The binder covered a mostly helical surface of ribosome hibernation promoting factor from a Legionellales bacterium. Two stretches of helix contributed to this patch, which combined a proline and two aromatic rings with both basic and acidic side chains. The binder was a nanobody of 125 residues, numbered here sequentially along its chain. The structures, and every effect on binding described below, were computed rather than measured.

Target sequence: MSLETPIIFTGHHIDVTEPLRDFTTKKFERLLRHFGRIISINVTFEVVKLSQIAKATINAAGKSFHADSESNNMYESVDLLVDKLDRQIKEHKQREHEH

Starting nanobody: QVQLQESGGGLVQAGGSLRLSCAASGHTSDIFRVGWFRQAPGKEREFVGAIMRYDGDTSYADSVKDRFTISRDNAKNTVYLEMNNLKPEDTAVYYCAAAERARRTFSEPSIYDYWGQGTQVTVSS

Here is the predicted structure of the unmutated complex.
């Protein structure tokens, strides 16, 4: 995946820095190769006290995937978020093969 | 896959300086953090410092803080370890290592996925 389907970033009580955008975009590339068509990708970053929260919704051709994760480091939260989304996508693909 | 190659080691007198380089090749955009470790004969591999690729944030072991500086040149896929005011106890083989996963911790060797071959630094009295 390249930058053909841009990720929409939103920050709540945090500036979404260029390093954070670049890191997140790189990590999402692996996920997005599983889709023929992406309608939208929305990532929200939020800081609540010491919690660094990353949330995402991927809308692709009649299916949506949503996850969130938190830790005390936003880069780690993004890695965990990607793990959760990867698991959901794999489970969805498994069900398609069984049906 | 990422390959790492250290260079710049050698013999130096106490109080002197050296700059080590860690050149990365392969899928270098997958690197999140580069760490420097060192191993003296008969001792375990010891954390020296680390730098985050994306924001340049650095961390150092207490024993080298204020004497060592890590910097990066992302265009050259190279990380540097500038060592100043060297002491005989800094004598070791120095390794660079790269991690793909973002982790809160940075000082454990087990979190690093790729390792260089090492470069010898010897500091004489």
């Amino acid at each position: 995946m390249s930058l053909e389907t841009p990720i929409i970033f939103t920050g709540h009580h945090i500036d979404v820095t260029e390093p954070l955008r670049d890191f997140t975009t790189k990590k999402f590339e692996r996920l997005l190769r599983h889709f023929g068509r992406i309608i939208s990708i929305n990532v929200t970053f939020e800081v609540v006290k010491l919690s660094q929260i990353a949330k995402a919704t991927i809308n692709a051709a009649g299916k949506s995937f949503h996850a969130d994760s938190e830790s005390n480091n936003m880069y780690e939260s993004v890695d965990l978020l990607v793990d959760k989304l990867d698991r959901q996508i794999k489970e969805h693909k498994q069900r398609e093969h069984e049906h | 896959q990422v390959q790492l190659q250290e260079s710049g080691g050698g013999l130096v007198q106490a109080g002197g300086s050296l700059r080590l380089s860690c050149a990365a090749s392969g899928h270098t955009s997958d690197i999140f953090r580069v760490g420097w470790f060192r191993q003296a004969p008969g001792k375990e591999r010891e954390f020296v410092g680390a730098i985050m690729r994306y924001d340049g944030d650095t961390s150092y072991a207490d024993s080298v803080k204020d004497r060592f500086t890590i910097s990066r040149d992302n265009a050259k896929n190279t990380v540097y370890l500038e060592m100043n005011n060297l002491k005989p106890e800094d004598t070791a083989v120095y390794y660079c290592a790269a991690a793909e996963r973002a982790r809160r911790t940075f000082s454990e060797p087990s979190i690093y996925d790729y390792w260089g071959q090492g470069t010898q630094v010897t500091v004489s009295s």

At the start, the nanobody's CDR1 loop met the target's Phe23, Lys26 and Tyr75. CDR2 lay against the target's Pro19, Asp22, Phe23 and Tyr75, while CDR3 reached its Lys27, Tyr75, Asp79 and Asp83. Each round made one or two replacements in the working design, meaning the best nanobody so far, and was judged against it.

## Round 1: Ala102→Lys

Ala102→Lys, in CDR3, was expected to hurt binding severely. The alanine had rested on the target's Tyr75 and hydrogen-bonded through its backbone to Asp79. With lysine, no reliable complex was predicted. A positive charge might seem suited to the nearby aspartate, but the long side chain probably lacked room where the backbone came so close. Alanine stayed.

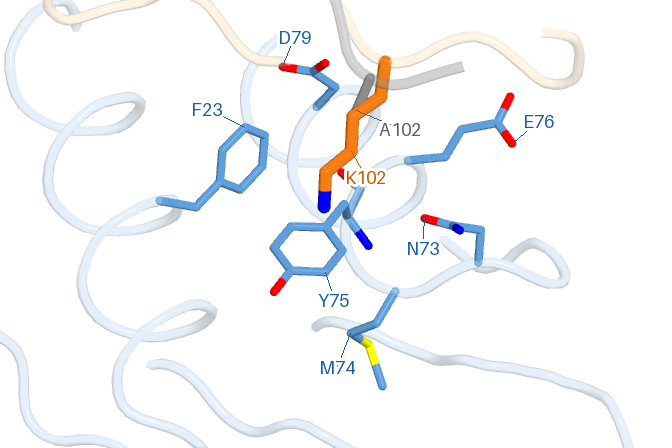
Ala102→Lys, overlaid on the earlier pose near the target's Tyr75 and Asp79, with the old side chain gray, the new one orange and target residues blue. These views use one predicted model apiece and draw its polar contacts as dashes; a bond that most other predictions lack is treated as absent in the text.

## Round 2: Phe32→Met

The CDR1 replacement Phe32→Met was also expected to hurt badly. Phenylalanine had packed against the target's Phe23 and Tyr75, whereas the methionine variant had no dependable placement. Both side chains are hydrophobic, so that property alone seemed insufficient, and the flexible methionine may have been the wrong shape. It was dropped.

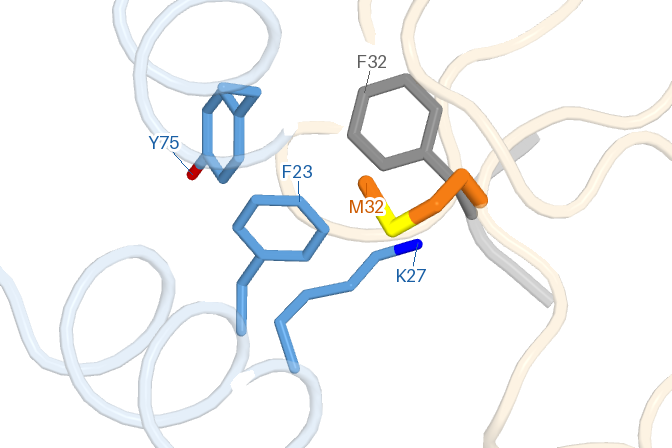
Phe32→Met beside the target's Phe23, Lys27 and Tyr75.

## Round 3: Asp30→Ser and Tyr54→Arg

Together, Asp30→Ser in CDR1 and Tyr54→Arg in CDR2 were expected to hurt a great deal. Asp30 had formed a salt bridge with the target's Lys26, and Tyr54 had covered its Pro19, Asp22 and Phe23. The pair removed both a charge partner and a broad ring, leaving the binding position uncertain. Either loss could have mattered, and neither replacement was kept.

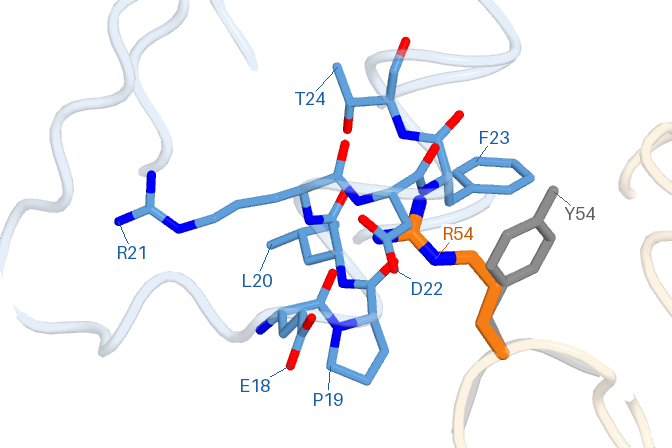
Tyr54→Arg, superimposed on the earlier pose by the target's Pro19, Asp22 and Phe23.

## Round 4: Ser29→Asp and Arg103→Tyr

Ser29→Asp in CDR1, with Arg103→Tyr in CDR3, was expected to help plainly. Serine had packed against the target's Lys26 and hydrogen-bonded to it, while aspartate kept the packing and formed a salt bridge. Arg103 had held no consistent contact, and tyrosine only grazed the target's Glu76. The new charge pairing was a plausible cause, though it was not tested alone. Both replacements entered the working design.

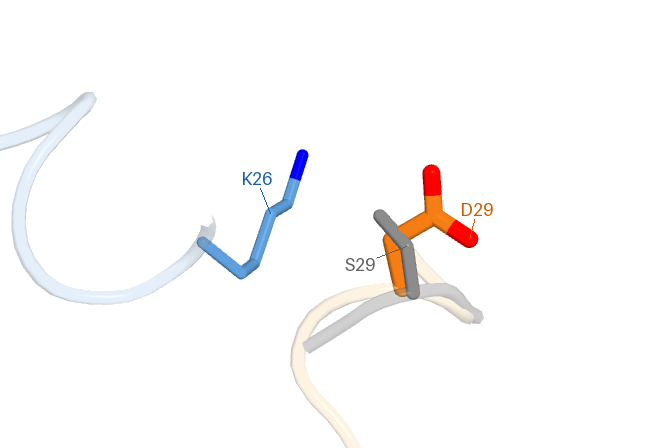
Ser29→Asp next to the target's Lys26.

## Round 5: Phe32→Tyr and Arg101→Ser

A large setback came with Phe32→Tyr and Arg101→Ser, which were expected to hurt binding. Phe32 had lain on the target's Phe23 and Tyr75, and Arg101, in CDR3, had made salt bridges with its Asp79 and Asp83. The variant could not be placed with confidence. Serine lacks the reach and charge for those bridges, and tyrosine added a hydroxyl at a hydrophobic contact. Both were discarded.

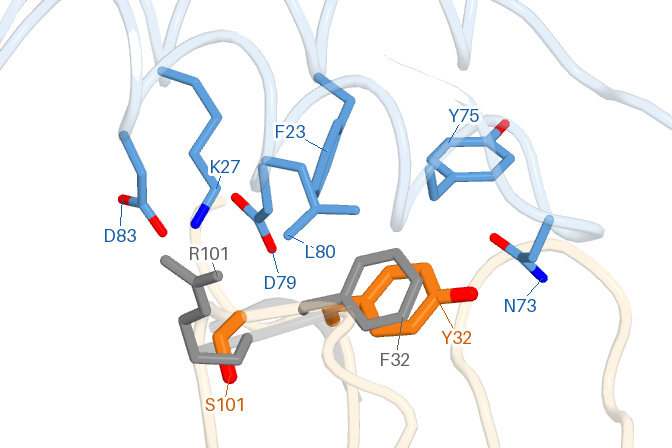
Phe32→Tyr and Arg101→Ser with the target's Phe23, Tyr75, Asp79 and Asp83.

## Round 6: Tyr54→Trp and Asp55→Phe

Two neighboring CDR2 replacements, Tyr54→Trp and Asp55→Phe, were expected to hurt heavily. The tyrosine had packed on the target's Pro19, Asp22 and Phe23, and the aspartate on Pro19. No trustworthy complex emerged with the larger residues. Aromatic rings often stack well on proline, but these two may have crowded the loop. The pair was rejected.

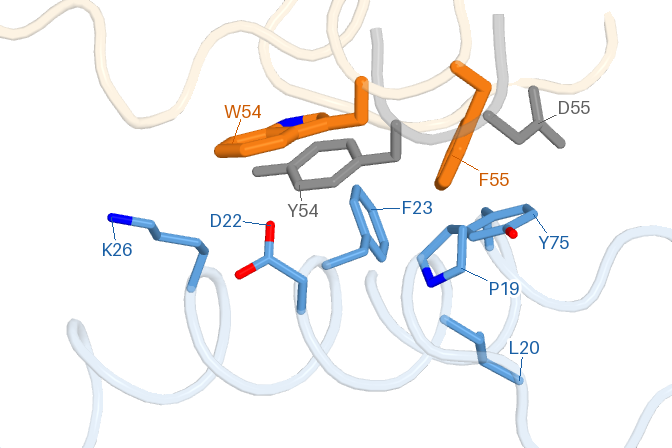
Tyr54→Trp and Asp55→Phe around the target's Pro19, Asp22 and Phe23.

## Round 7: Tyr54→Gly and Ala102→Val

Combining Tyr54→Gly with Ala102→Val was expected to hurt greatly. Glycine removed the ring that had covered the target's Pro19, Asp22 and Phe23. Valine added branching where alanine had fitted against its Phe23 and Tyr75, with a backbone bond to Asp79. A gap at one site or crowding at the other could explain why the model found no convincing arrangement. Neither was retained.

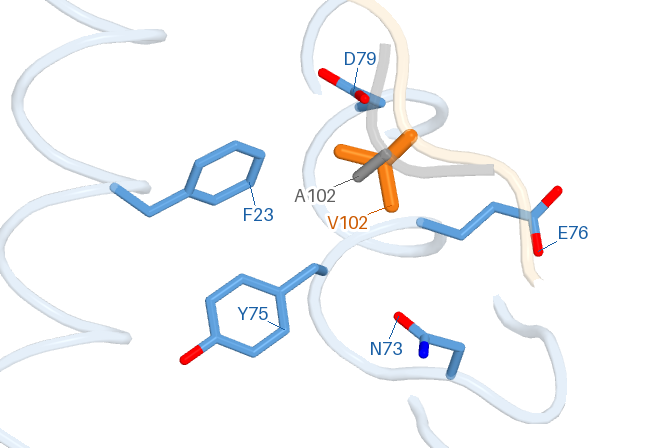
Ala102→Val, set on the earlier pose near the target's Phe23, Tyr75 and Asp79.

## Round 8: Arg53→Leu and Arg104→Ser

With Arg53→Leu in CDR2 and Arg104→Ser in CDR3 came a clear gain, and the pair was expected to help binding. Neither residue at position 53 touched the target consistently. Arg104 had hydrogen-bonded to the target's Asn72, while the shorter serine bonded to Glu76, whose carboxylate is a good partner for a hydroxyl.

In CDR1, Asp30 regained a salt bridge to the target's Lys26 as Asp29 lost its packing there. The benefit could not be assigned to one replacement, and both were carried forward.

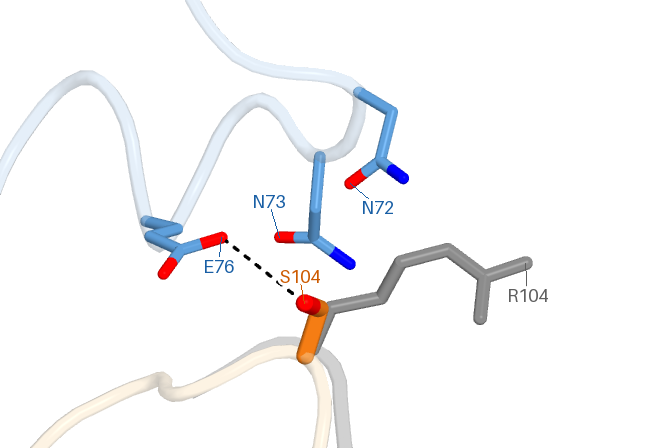
Arg104→Ser beside the target's Asn72, Asn73 and Glu76.

## Round 9: Tyr54→Lys and Arg101→Tyr

Tyr54→Lys plus Arg101→Tyr was expected to hurt sharply. Tyr54 had been lying on the target's Asp22 and Phe23, and Arg101 had packed on its Asp79 while pairing with Asp83. The variant had no well-defined binding position. In effect, ring and positive charge had traded places, presumably suiting neither site. The working design stood.

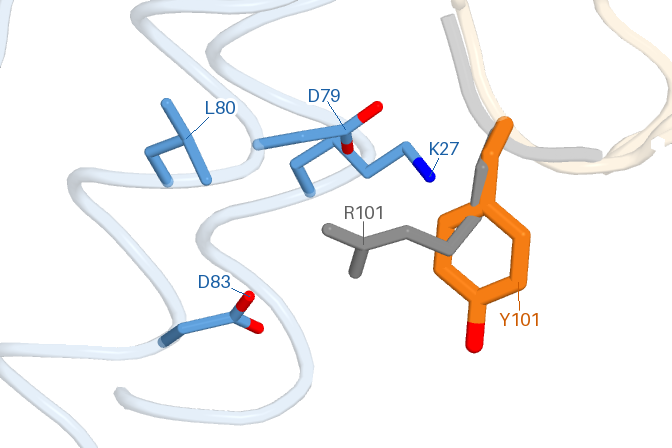
Arg101→Tyr, overlaid on the earlier pose by the target's Asp79 and Asp83.

## Round 10: Asp29→Phe and Phe32→Lys

In CDR1, Asp29→Phe and Phe32→Lys were expected to do serious harm. Asp29 now only brushed the target's Lys26, but Phe32 still packed on its Phe23 and Tyr75. The complex became too uncertain to read new contacts. Lysine brought a charge to a hydrophobic spot near the target's own Lys27, a plausible mismatch, although the phenylalanine may have contributed. Both were set aside.

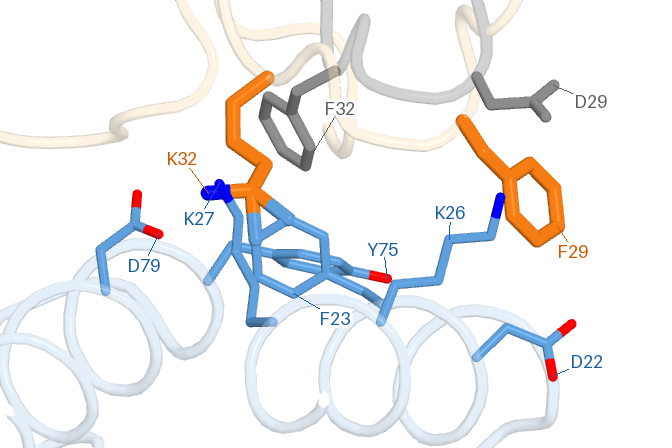
Asp29→Phe and Phe32→Lys near the target's Phe23, Lys26, Lys27 and Tyr75.

## Round 11: Asp30→Gln and Asp55→Glu

Asp30→Gln and Asp55→Glu were expected to leave binding about unchanged. Neutral glutamine gave up the salt bridge to the target's Lys26 and found no steady substitute. At position 55, the longer glutamate exchanged packing on the target's Pro19 for packing and a hydrogen bond with Tyr75, which the nanobody's Tyr54 also came to touch. Losses and gains may have balanced, and both aspartates stayed.

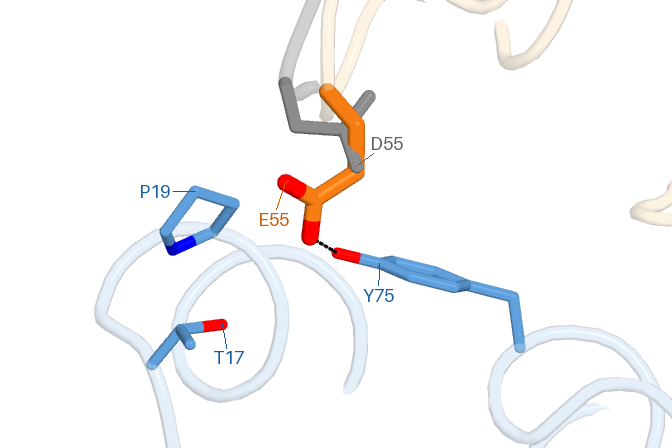
Asp55→Glu with the target's Thr17, Pro19 and Tyr75.

## Round 12: Asp29→Lys and Tyr54→Val

The pairing of Asp29→Lys with Tyr54→Val was expected to hurt considerably. Lysine put a like charge where aspartate had skimmed the target's Lys26, and valine offered much less surface than the tyrosine lying on its Asp22 and Phe23. Repulsion, lost packing or both might account for the lack of a credible complex. Neither replacement was adopted.

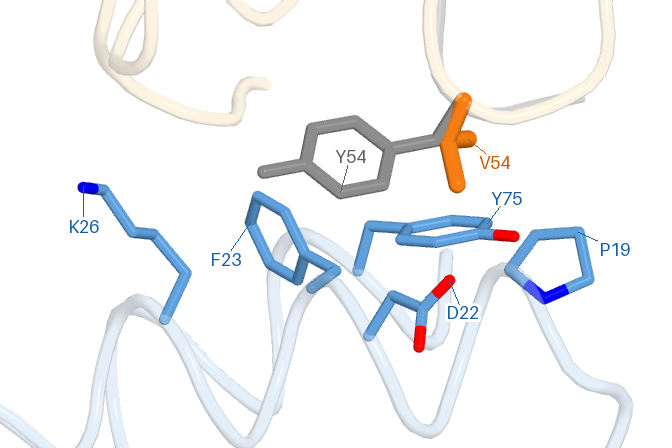
Tyr54→Val, placed on the earlier pose near the target's Asp22 and Phe23.

## Round 13: Asp55→Asn and Ala102→Gly

Asp55→Asn and Ala102→Gly were expected to hurt by a wide margin. Asp55 had touched the target's Pro19, and Ala102 had packed on its Tyr75 and bonded to Asp79. Although the changes were small, the nanobody no longer docked reliably. Glycine removes the methyl group and loosens the backbone, so position 102 may have needed a small side chain rather than none. The lost charge at 55 could also have mattered. Both were dropped.

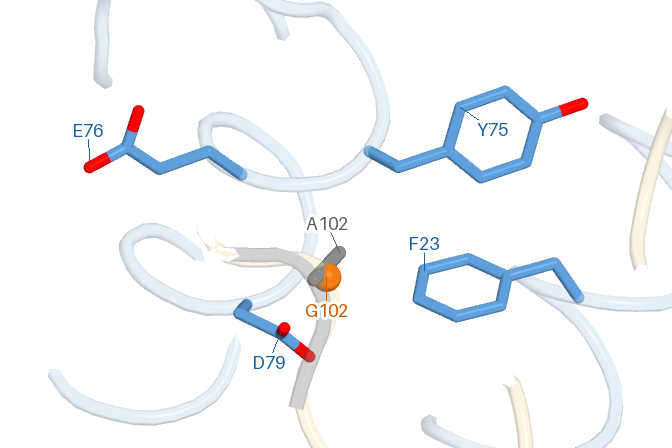
Ala102→Gly by the target's Phe23, Tyr75 and Asp79.

## Round 14: Phe32→Val

On its own, Phe32→Val was expected to help, by a clear margin. Phenylalanine had touched the target's Phe23 and Tyr75, whereas valine touched only Phe23. CDR2, however, gained contacts: Met52 now packed on the target's Phe23, and Asp55 both packed on Tyr75 and hydrogen-bonded to it.

The compact, branched side chain may have let CDR2 settle closer while preserving a hydrophobic contact, something the longer methionine of round 2 apparently could not do. Valine joined the working design.

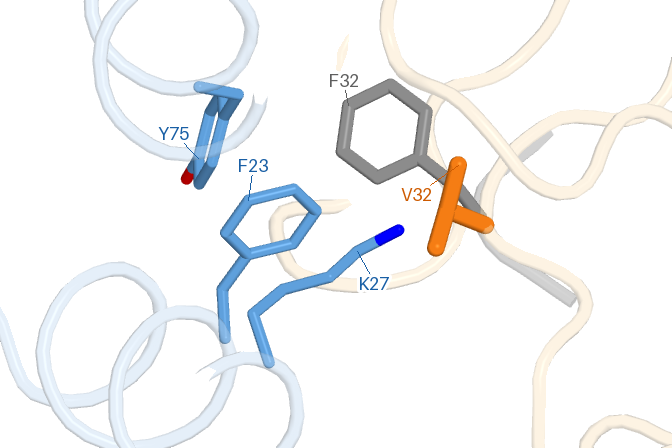
Phe32→Val against the target's Phe23, Lys27 and Tyr75.

## Round 15: Tyr54→Arg

Tyr54→Arg, this time alone, was expected to hurt severely. Tyrosine had packed on the target's Asp22 and Phe23, and arginine yielded no dependable complex. The chance of pairing with Asp22 evidently did not make up for the ring, which suggested that this site rewarded well-fitted packing more than opposite charge. Tyrosine remained.

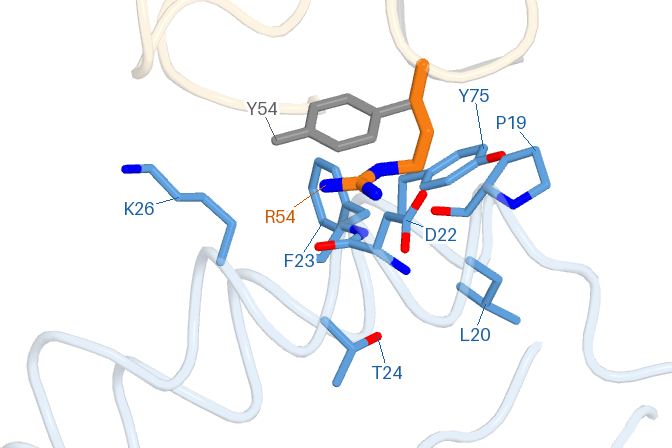
Tyr54→Arg, superimposed on the earlier pose beside the target's Asp22, Phe23 and Lys26.

## Round 16: Tyr54→Leu and Arg101→Met

Tyr54→Leu and Arg101→Met were together expected to hurt substantially. Leucine kept contact with the target's Phe23 and reached Tyr75, but left Asp22. Methionine still packed on the target's Asp79 and avoided arginine's like-charge approach to Arg30, yet could not form the salt bridge with Asp83.

Elsewhere, the nanobody's Asp29 gained a backbone hydrogen bond to the target's Lys26, and its Tyr103 bonded to Asp83. However, Met52 lost the target's Phe23, and Asp55 lost both Pro19 and its hydrogen bond to Tyr75. These losses seemed to outweigh the gains, and the pair was rejected.

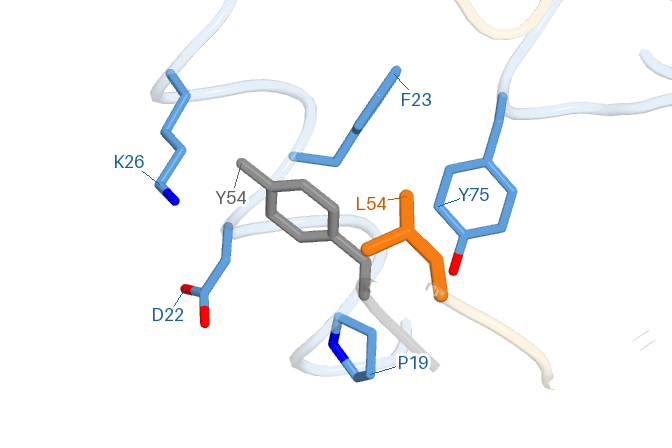
Tyr54→Leu among the target's Asp22, Phe23 and Tyr75.

## Round 17: Asp55→Leu and Arg101→Ile

Asp55→Leu with Arg101→Ile was expected to hurt markedly. Asp55 had packed on the target's Pro19 and Tyr75 and hydrogen-bonded to the latter, while Arg101 had lain along its Asp79 and paired with Asp83. Hydrocarbon side chains can supply neither polar bond, which may be why no clear binding position remained. Neither replacement was kept.

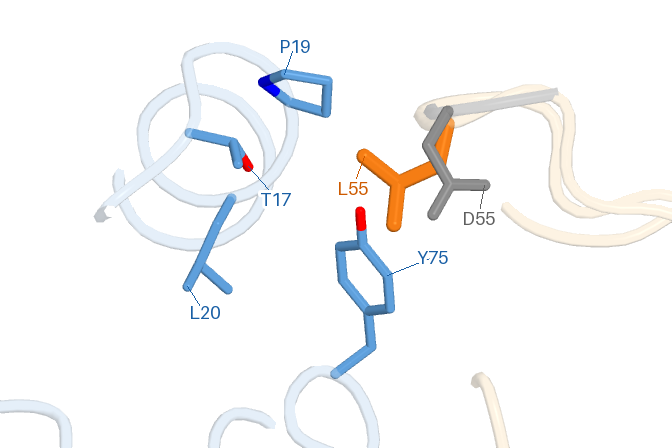
Asp55→Leu, overlaid on the earlier pose near the target's Pro19 and Tyr75.

## The final design and what the target favored

The best design was that of round 14, carrying Ser29→Asp, Phe32→Val, Arg53→Leu, Arg103→Tyr and Arg104→Ser. Its interface was confidently modelled, and it was expected to bind far better than the starting nanobody.

Final nanobody: QVQLQESGGGLVQAGGSLRLSCAASGHTDDIVRVGWFRQAPGKEREFVGAIMLYDGDTSYADSVKDRFTISRDNAKNTVYLEMNNLKPEDTAVYYCAAAERAYSTFSEPSIYDYWGQGTQVTVSS

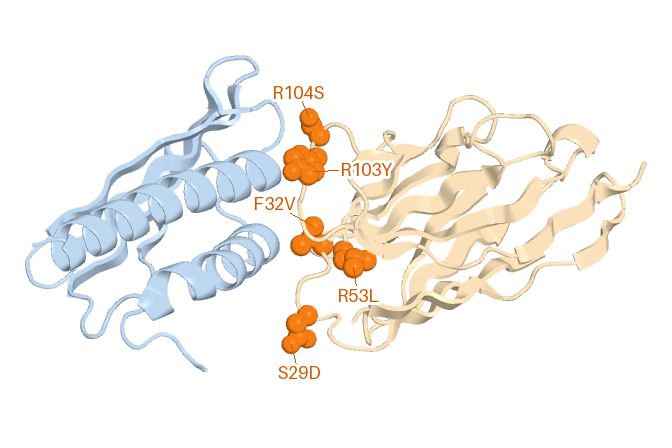
The whole final complex, with the target pale blue, the binder pale orange and the side chains that differ from the start as orange spheres.

The predictions favored closely fitted packing around the target's Phe23 and Tyr75. On the nanobody, that meant a compact valine at 32, methionine at 52, tyrosine at 54 and alanine at 102, whose backbone also bonded to the target's Asp79. Single replacements supported the choices at 32, 54 and 102, while Met52 was never varied.

Around this center, the predictions favored matched polar partners. The nanobody's Arg101 paired with the target's Asp83, its Ser104 with Glu76, its Asp55 with Tyr75 and its Asp30 with Lys26, while the backbone of Glu100 bonded to the target's Lys27. These side chains were changed only in pairs, so their individual worth was less certain, and the combination of Gln30 and Glu55 was tolerated.

The clearest things to avoid were methionine at 32, arginine at 54 and lysine at 102. More broadly, every variant that gave up Tyr54, Arg101 or Ala102 was predicted to bind far worse.